Student: What surface does this nanobody cover on its target, an immunity protein 35 domain-containing protein from Catenulispora sp.?
Target: MPLETALPLDPAAPAAVLPPGAERESVLSYLRSAAQILITTAKAPDVFAAEAGDIVPMGLRSDGAWVWTDAHGYYLDRYGIVTDQAFLEHIRRREYVCAQLDTEACAAVLDQFYTAGEAI
Starting nanobody: QVQLVESGGGLVQAGDSLRLSCAASGLTGRIHRMGWFRQAPGREREFVASINDGGTITYGTDSVKGRFAISRDNAKNTMYLQMNSLKPEDTAVYYCAAIILSDDGLFYQYWGQGTQVTVSS

A model of the two together, with the target as the first chain:
């Protein structure tokens, strides 16, 4: 299957919101229980609270089919924001059960992600 | 602790060559991938080149891919960027980055502090 990358927050675009409740909690658990394919202490500013400084975590995670950043969990947790509807639909289709990756699978995903010259 | 130290930057004339080095120290694991990025004033950091532990090389743009060559010396944990036919648009701070597979089985990214390259016309 091709590797998908979840869209980052675009502050100029309308954002879908998951209301507080069971689905938000299940999606957060999915986002935060996945294998960390790249750990970094680099952080970004919160686009809605830039005065707070660089507080948004930017590590990479994956379930083997998608790659996302810890920022996705940050914005969902703090604001209820979902930045990529196709990614949410993927999580729903998985019934909120995140596939776990071993080190070899993490390396493969990381190398595929970096083939496009992306880095955080 | 893991440190990446760039060296070899400087002021040169258009058409000149420079060789940058990035030395890694304090490793608690194996270098999985190393790469070069650059940032010019007022611009976003851009990817220049990377090399993984299998020797696969990726370049950021076609103009870099004709003029720049990345390499590594595994015995010294050092990566190099040979920059030929330099142009004023290559002026930037050049940063080394590395991804380390640590003893805990996790991949960590580290950045160097950068070395200035200035190309005058």
């Amino acid at each position: 299957m091709p590797l998908e990358t979840a869209l980052p927050l675009d502050p100029a675009a309308p954002a879908a919101v998951l209301p507080p409740g069971a689905e938000r909690e299940s999606v957060l658990s999915y986002l935060r229980s996945a294998a960390q394919i790249l750990i970094t202490t680099a952080k970004a500013p919160d686009v809605f609270a830039a005065e707070a400084g660089d507080i948004v975590p930017m590590g990479l995670r994956s379930d083997g089919a998608w790659v996302w950043t810890d920022a996705h969990g940050y914005y969902l947790d703090r604001y209820g924001i979902v930045t990529d509807q196709a990614f949410l639909e993927h999580i729903r289709r998985r019934e909120y059960v995140c596939a776990q990756l071993d080190t070899e699978a993490c390396a493969a995903v990381l190398d595929q992600f970096y083939t496009a010259g992306e880095a955080i | 602790q893991v440190q990446l130290v760039e060296s070899g930057g400087g002021l040169v004339q258009a058409g000149d060559s420079l060789r940058l080095s990035c030395a890694a120290s304090g490793l608690t694991g194996r270098i999985h991938r190393m790469g070069w990025f650059r940032q010019a004033p007022g611009r976003e950091r851009e990817f220049v080149a990377s090399i993984n532990d299998g020797g696969t090389i990726t370049y950021g743009t076609d103009s870099v891919k004709g003029r720049f060559a990345i390499s590594r010396d595994n015995a010294k944990n050092t990566m190099y960027l040979q920059m030929n036919s330099l142009k004023p648009e290559d002026t930037a701070v050049y940063y080394c980055a590395a991804i380390i597979l640590s003893d805990d089985g996790l991949f960590y990214q580290y950045w160097g502090q950068g070395t200035q390259v200035t190309v005058s016309s």

Tutor: It covers a strand carrying L38 and I39, a helix face from T103 to Y114, and the C-terminal tail. The binder's CDR3 pairs backbone to backbone with the strand, while CDR1 meets target D111 and Y114. Numbering is sequential along each chain, without an antibody scheme. All structures and outcomes here are computed, not measured.

Student: Take the candidate L101I+L106S+Y108F. Binder L101 rests on target T103, and L106 and Y108 on I39. How does predicted binding shift, if at all?

Tutor: It shifts downward. F108 keeps I39, but S106 hardly reaches it, and I101 has no stable contact. Binder G105 and F107 also let go of T103, so the loop probably loses support.

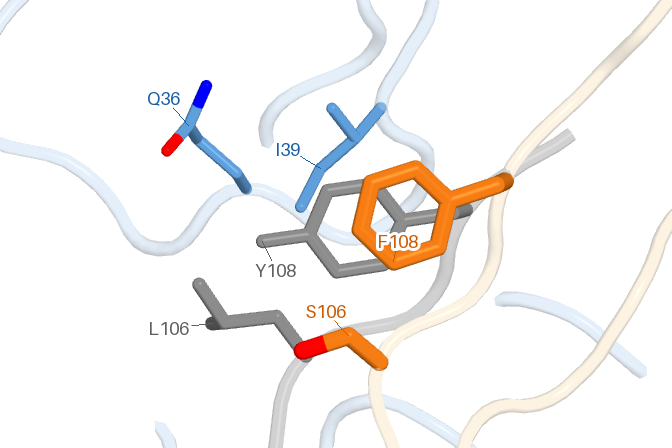
Y108F and L106S near target Q36 and I39, with old side chains gray, new ones orange and target residues blue. Here and below, any dashes link polar atoms that lie close in one sampled model; the discussion ignores those that don't recur across predictions.

Student: Should I expect F107H+Q109L to boost binding? Both positions pair with target I39's backbone. F107 also contacts L38, T103, C106, A107 and L110; Q109 touches L38 and hydrogen-bonds to Y114.

Tutor: Yes, a boost is predicted, and this becomes the baseline. The pairing survives, and H107 keeps target A107 and L110. L109 lies against L38 and T40, adding a backbone hydrogen bond to T40, and binder F37 gains target I120. Leucine may suit this greasy strand, outweighing the lost salt bridge from binder R33 to D111, though neither substitution is isolated.

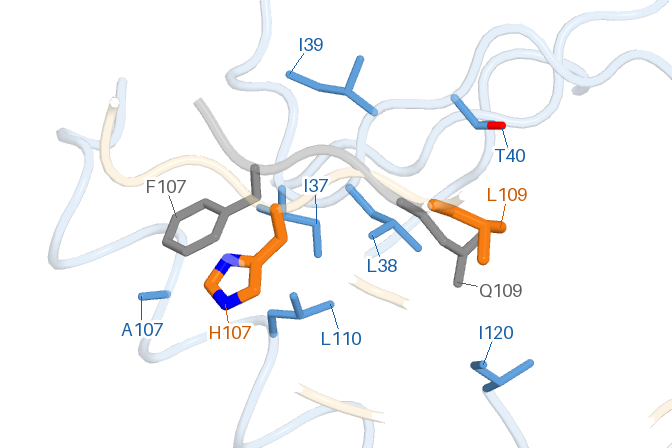
F107H and Q109L with target L38, I39, T40, A107 and L110.

Student: Suppose S102D+H107Y were present. S102 has no stable contact, while H107 meets target I39, A107 and L110. Would predicted binding be poorer?

Tutor: Yes, poorer. Y107 keeps the same partners and D102 finds none, so the contacts don't explain it.

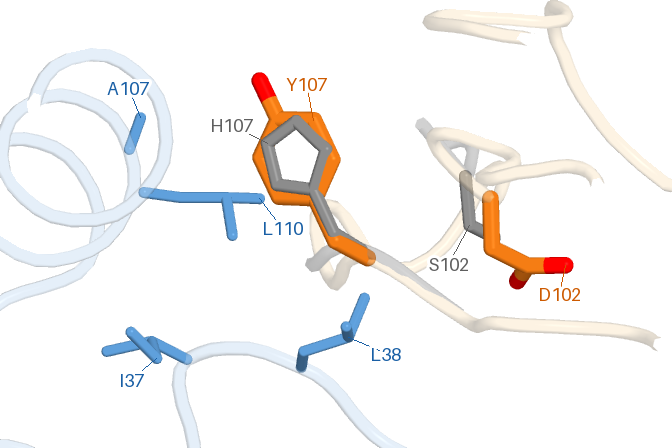
H107Y and S102D with target L38, A107 and L110.

Student: Tell me plainly whether I99L+Y108G+L109Y helps or harms. I99 touches target L38, Y114 and I120, Y108 touches I39, and L109 follows L38 through T40.

Tutor: It harms predicted binding greatly, leaving no reliable pose. Glycine removes a side chain and adds flexibility between the strand-pairing residues, which could loosen them.

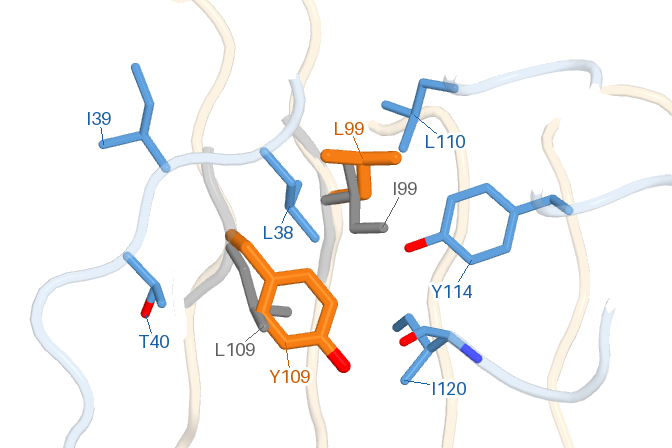
L109Y and I99L laid onto the earlier pose, with target L38, T40, Y114 and I120.

Student: Does L106Y+Y108G+L109R improve predicted binding? All three old residues meet target I39, L109 through its backbone.

Tutor: No, it makes it far worse, and the binder cannot be placed confidently. Y108G is shared with the previous candidate, making it a suspect, though arginine may also sit badly beside target L38.

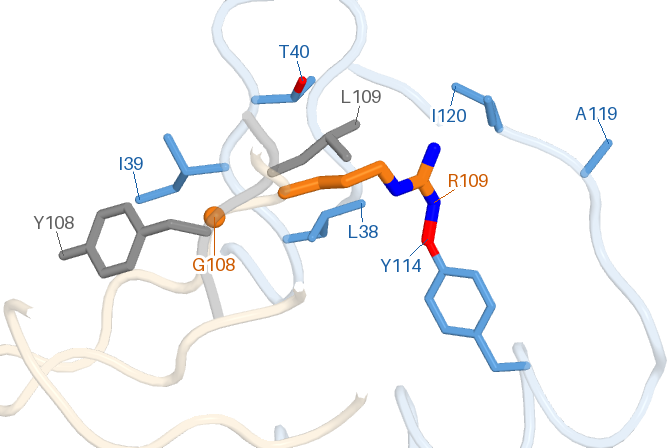
L109R and Y108G with target L38, I39 and T40.

Student: How does predicted binding shift with H107F+Y108R+L109Y? H107 touches target A107 and L110, Y108 touches I39, and L109 touches L38 and T40.

Tutor: Downward. F107 adds target L38 and C106, R108 keeps I39, and binder R33 regains its salt bridge with D111. Y109 reaches I120 but gives up T40. That loss may matter more than the gains.

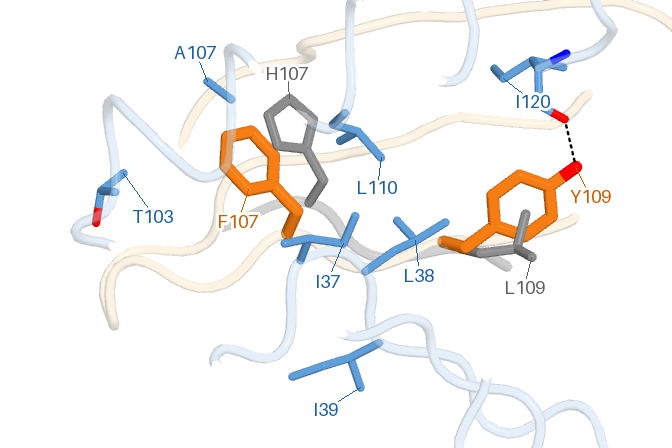
H107F and L109Y with target L38, T40, L110 and I120.

Student: Should I expect a boost from A98I+I99Y+L106F? A98 grazes target I120, I99 sits against L38, Y114 and I120, and L106 against I39.

Tutor: No, expect a steep decline, with no dependable pose. All three side chains grow, and tyrosine may be too big for the space I99 fills.

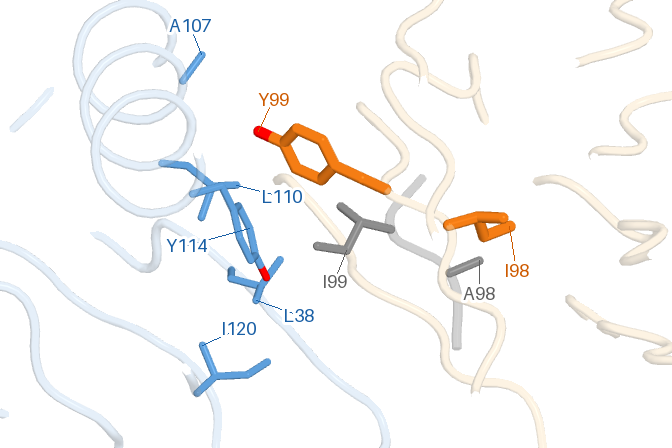
I99Y and A98I with target L38, Y114 and I120.

Student: Suppose R33N+G35L+H107Y were present. R33 lies on target Y114 and I120, G35 grazes I120, and H107 touches A107 and L110. Would predicted binding be poorer?

Tutor: Yes, much poorer. Y107 keeps its partners and L35 reaches Y114, but N33 scarcely touches that ring, and binder F37 loses I120. Asparagine may be too short to replace arginine.

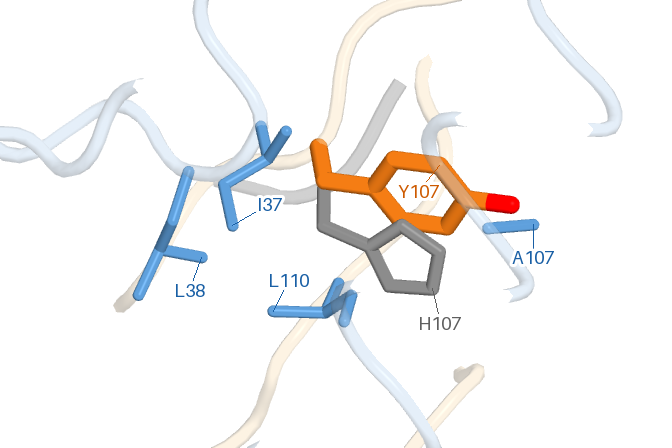
H107Y with target L38, A107 and L110.

Student: Does I99L+D104R+Y108L help or harm? I99 contacts target L38, Y114 and I120, D104 brushes T103, and Y108 covers I39.

Tutor: It harms predicted binding severely, and no trustworthy pose emerges. Both candidates with I99L fare this way, so isoleucine's branching may matter, but both also remove the ring at binder position 108.

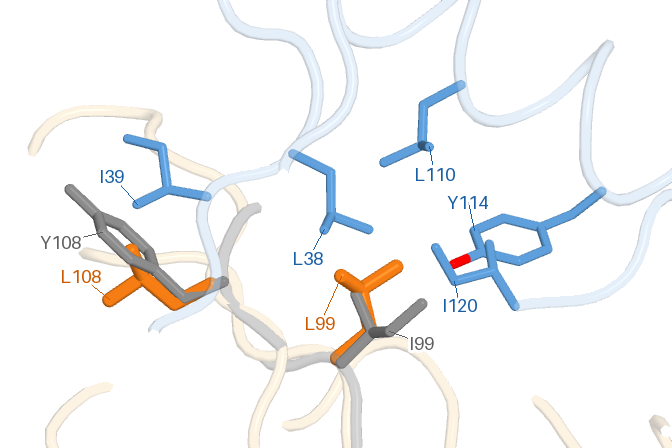
I99L and Y108L with target L38, I39 and Y114.

Student: Does T58F+A97V+L106W improve predicted binding? T58 has no lasting contact, A97 skims target I120, and L106 touches I39.

Tutor: No, it makes it worse. F58 finds no partner, V97 settles against I120, and W106 spans target I39, T103 and C106. The added contacts leave the decline unexplained.

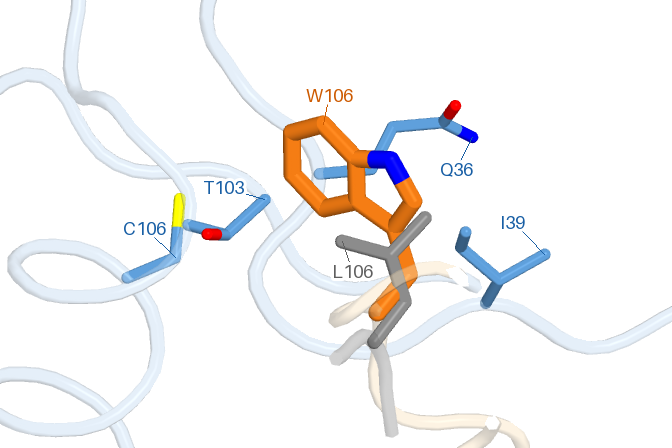
L106W with target I39, T103 and C106.

Student: How does predicted binding shift with R33Y+T58E+D104I? R33 rests on target Y114 and I120, T58 has no regular partner, and D104 skims T103.

Tutor: Sharply downward, although the contacts stay much the same. Each substitution adds negative charge, removes a charge or both, and losing arginine near the target's acidic residues might be costly.

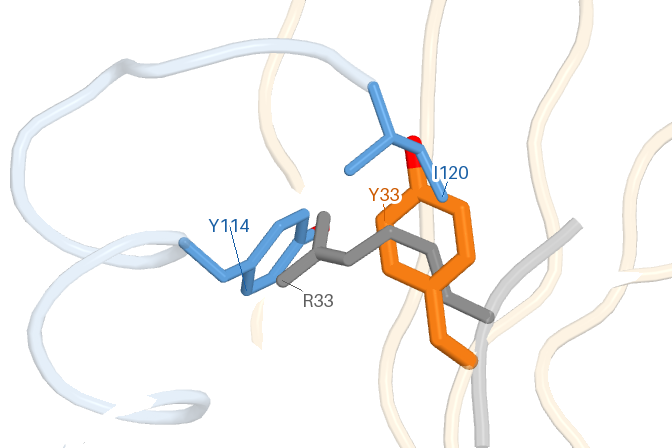
R33Y with target Y114 and I120.

Student: Should I expect R33L+G105S+Y108H to boost binding? R33 touches target Y114 and I120, G105 grazes T103, and Y108 touches I39.

Tutor: No, expect a large decline and no confident placement. Losing arginine is again a possible cause, as is restricting the loop by replacing glycine.

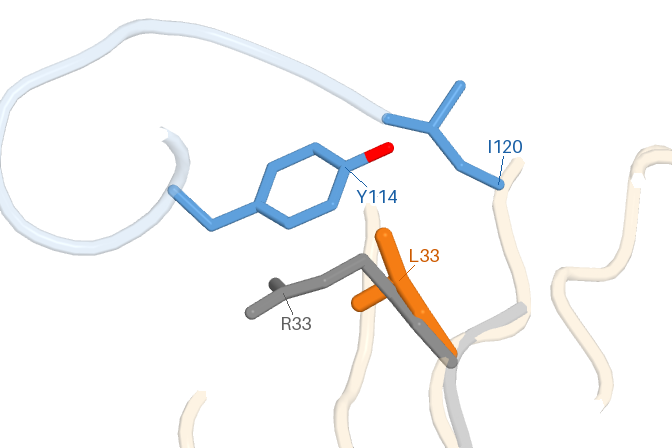
R33L laid onto the earlier pose, with target Y114 and I120.

Student: Suppose R33L+T58Y+H107Y were present, with R33 starting on target Y114 and I120, T58 on nothing stable, and H107 on A107 and L110. Would predicted binding be poorer?

Tutor: Yes, far poorer. L33 keeps only Y114, Y58 brushes target T115, and Y107 retains its contacts. Four different replacements of R33 now accompany large drops, suggesting that its length and charge count.

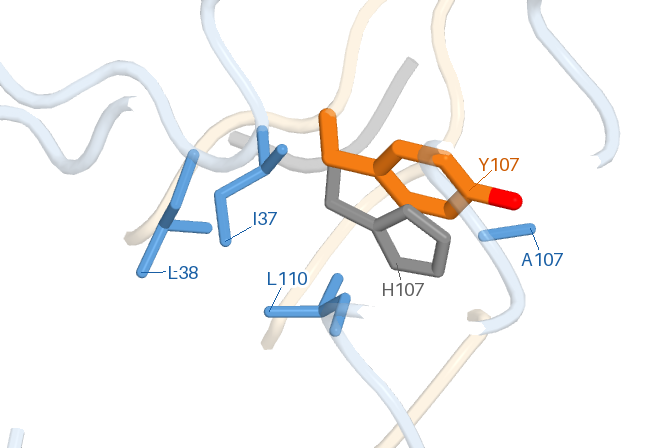
H107Y with target L38, A107 and L110.

Student: Tell me plainly whether H32Y+A97K+Y108F helps or harms. H32 only grazes target D111, A97 grazes I120, and Y108 rests on I39.

Tutor: It helps predicted binding and becomes the baseline. Y32 lies against target L110, D111 and Y114, hydrogen-bonding to D111. K97 forms a salt bridge with target E118, touches I120 and hydrogen-bonds to its backbone. Binder R33 also forms a salt bridge with E118, and S50 a hydrogen bond. F108 keeps I39. Fuller helix coverage and a secured acidic tail plausibly share the credit.

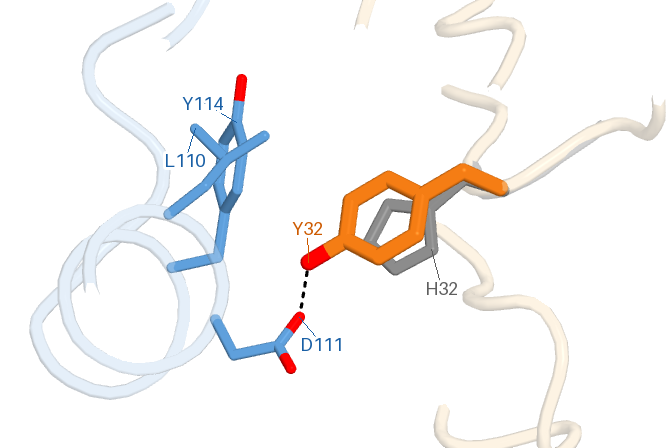
H32Y with target L110, D111 and Y114.

Student: Does K97A+H107F+F108S improve predicted binding? K97 holds target E118 and I120, H107 touches A107 and L110, and F108 covers I39.

Tutor: No, it makes it much worse. A97 loses the tail, and binder R33, F47 and S50 all release E118. S108 hardly meets the strand. F107's added contacts with target L38 and C106 apparently cannot compensate.

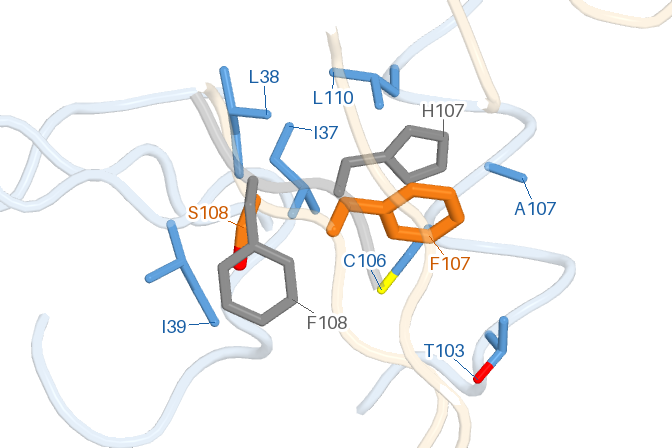
H107F and F108S with target L38, I39, C106 and L110.

Student: How does predicted binding shift with R33F+S50Y+L109E? R33 and S50 bond to target E118, R33 also touches Y114, and L109 contacts L38, T40 and I120.

Tutor: Steeply downward. F33 keeps Y114, and Y50 hydrogen-bonds to its backbone. E109 stays on the strand but loses I120. Both salt bridges to E118 disappear, including binder K97's, which is a likely cause.

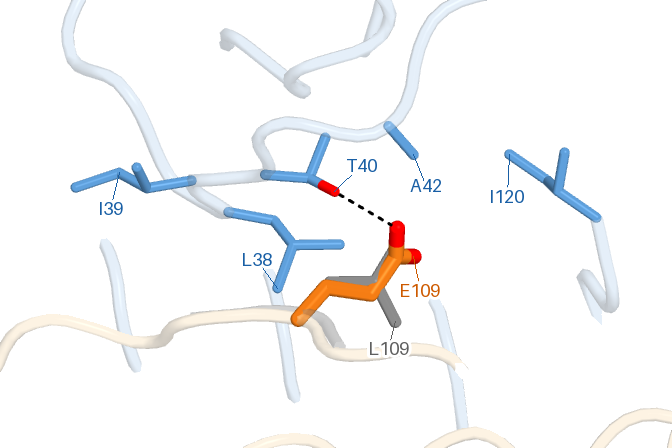
L109E with target L38, I39, T40 and I120.

Student: Should I expect T56G+S102D+L106Y to boost binding? T56 and S102 have no stable contacts, and L106 touches target I39.

Tutor: Yes, a boost is predicted, making this the baseline. G56 and D102 find no partners, while Y106 spans target I39 and T103. Linking strand and helix may help, but tryptophan does that too in a poorer candidate, so the cause is uncertain.

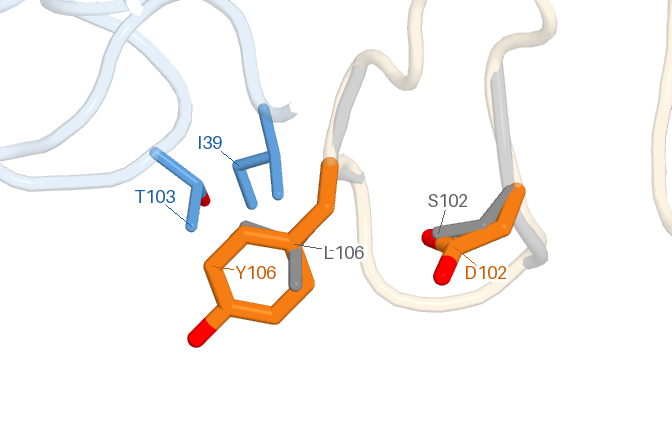
L106Y and S102D with target I39 and T103.

Student: Suppose R33M+I99W+F108Y were present. R33 holds target Y114 and E118, I99 touches L38 and Y114, and F108 touches I39. Would predicted binding be poorer?

Tutor: Yes, far poorer, and the pose changes. W99 adds target L60, L110 and F113, but M33 loses E118 and Y108 has no stable contact. Tryptophan's bulk may displace the binder, while methionine cannot form the salt bridge.

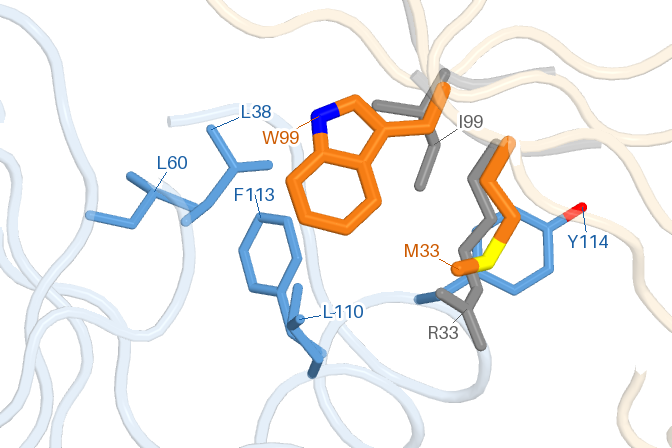
I99W and R33M with target L38, L60, F113 and Y114, the old binder laid onto the new pose.

Student: Which design is best overall?

Tutor: The one carrying H32Y+T56G+A97K+S102D+L106Y+H107F's reverse, F107H, plus Y108F+Q109L. Its interface is modelled confidently, and its predicted binding is far better than the start's.
Final nanobody: QVQLVESGGGLVQAGDSLRLSCAASGLTGRIYRMGWFRQAPGREREFVASINDGGGITYGTDSVKGRFAISRDNAKNTMYLQMNSLKPEDTAVYYCKAIILDDDGYHFLYWGQGTQVTVSS

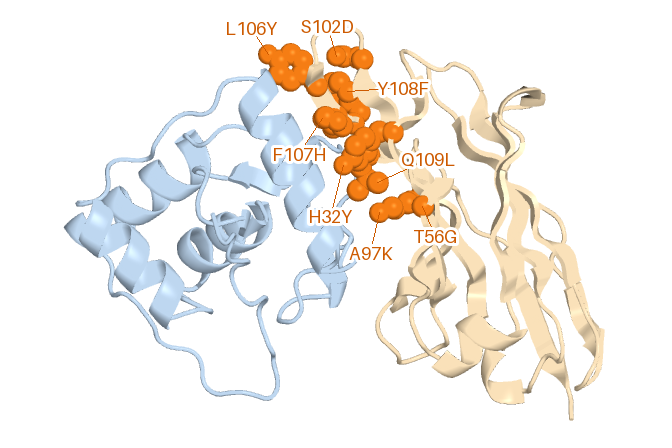
The final complex, with the target pale blue, the binder pale orange and side chains that differ from the start as orange spheres.

Student: What does this target want from a binder?

Tutor: The predictions favor backbone pairing with target I39 through binder positions 107 and 109, with histidine at 107 facing the helix and leucine at 109 against L38 and T40. They favor aromatic rings at 106 and 108 over I39, isoleucine at 99 between L38 and Y114, and tyrosine at 32 reaching D111. For the tail, they favor binder R33, K97 and S50 around target E118, with the framework's F37 and F47 providing nonpolar support.

They disfavor replacing R33 or I99, shrinking position 108, and putting tyrosine at 107 or 109. These substitutions always come in groups, so each preference is an inference, and extra contacts alone do not ensure better predicted binding.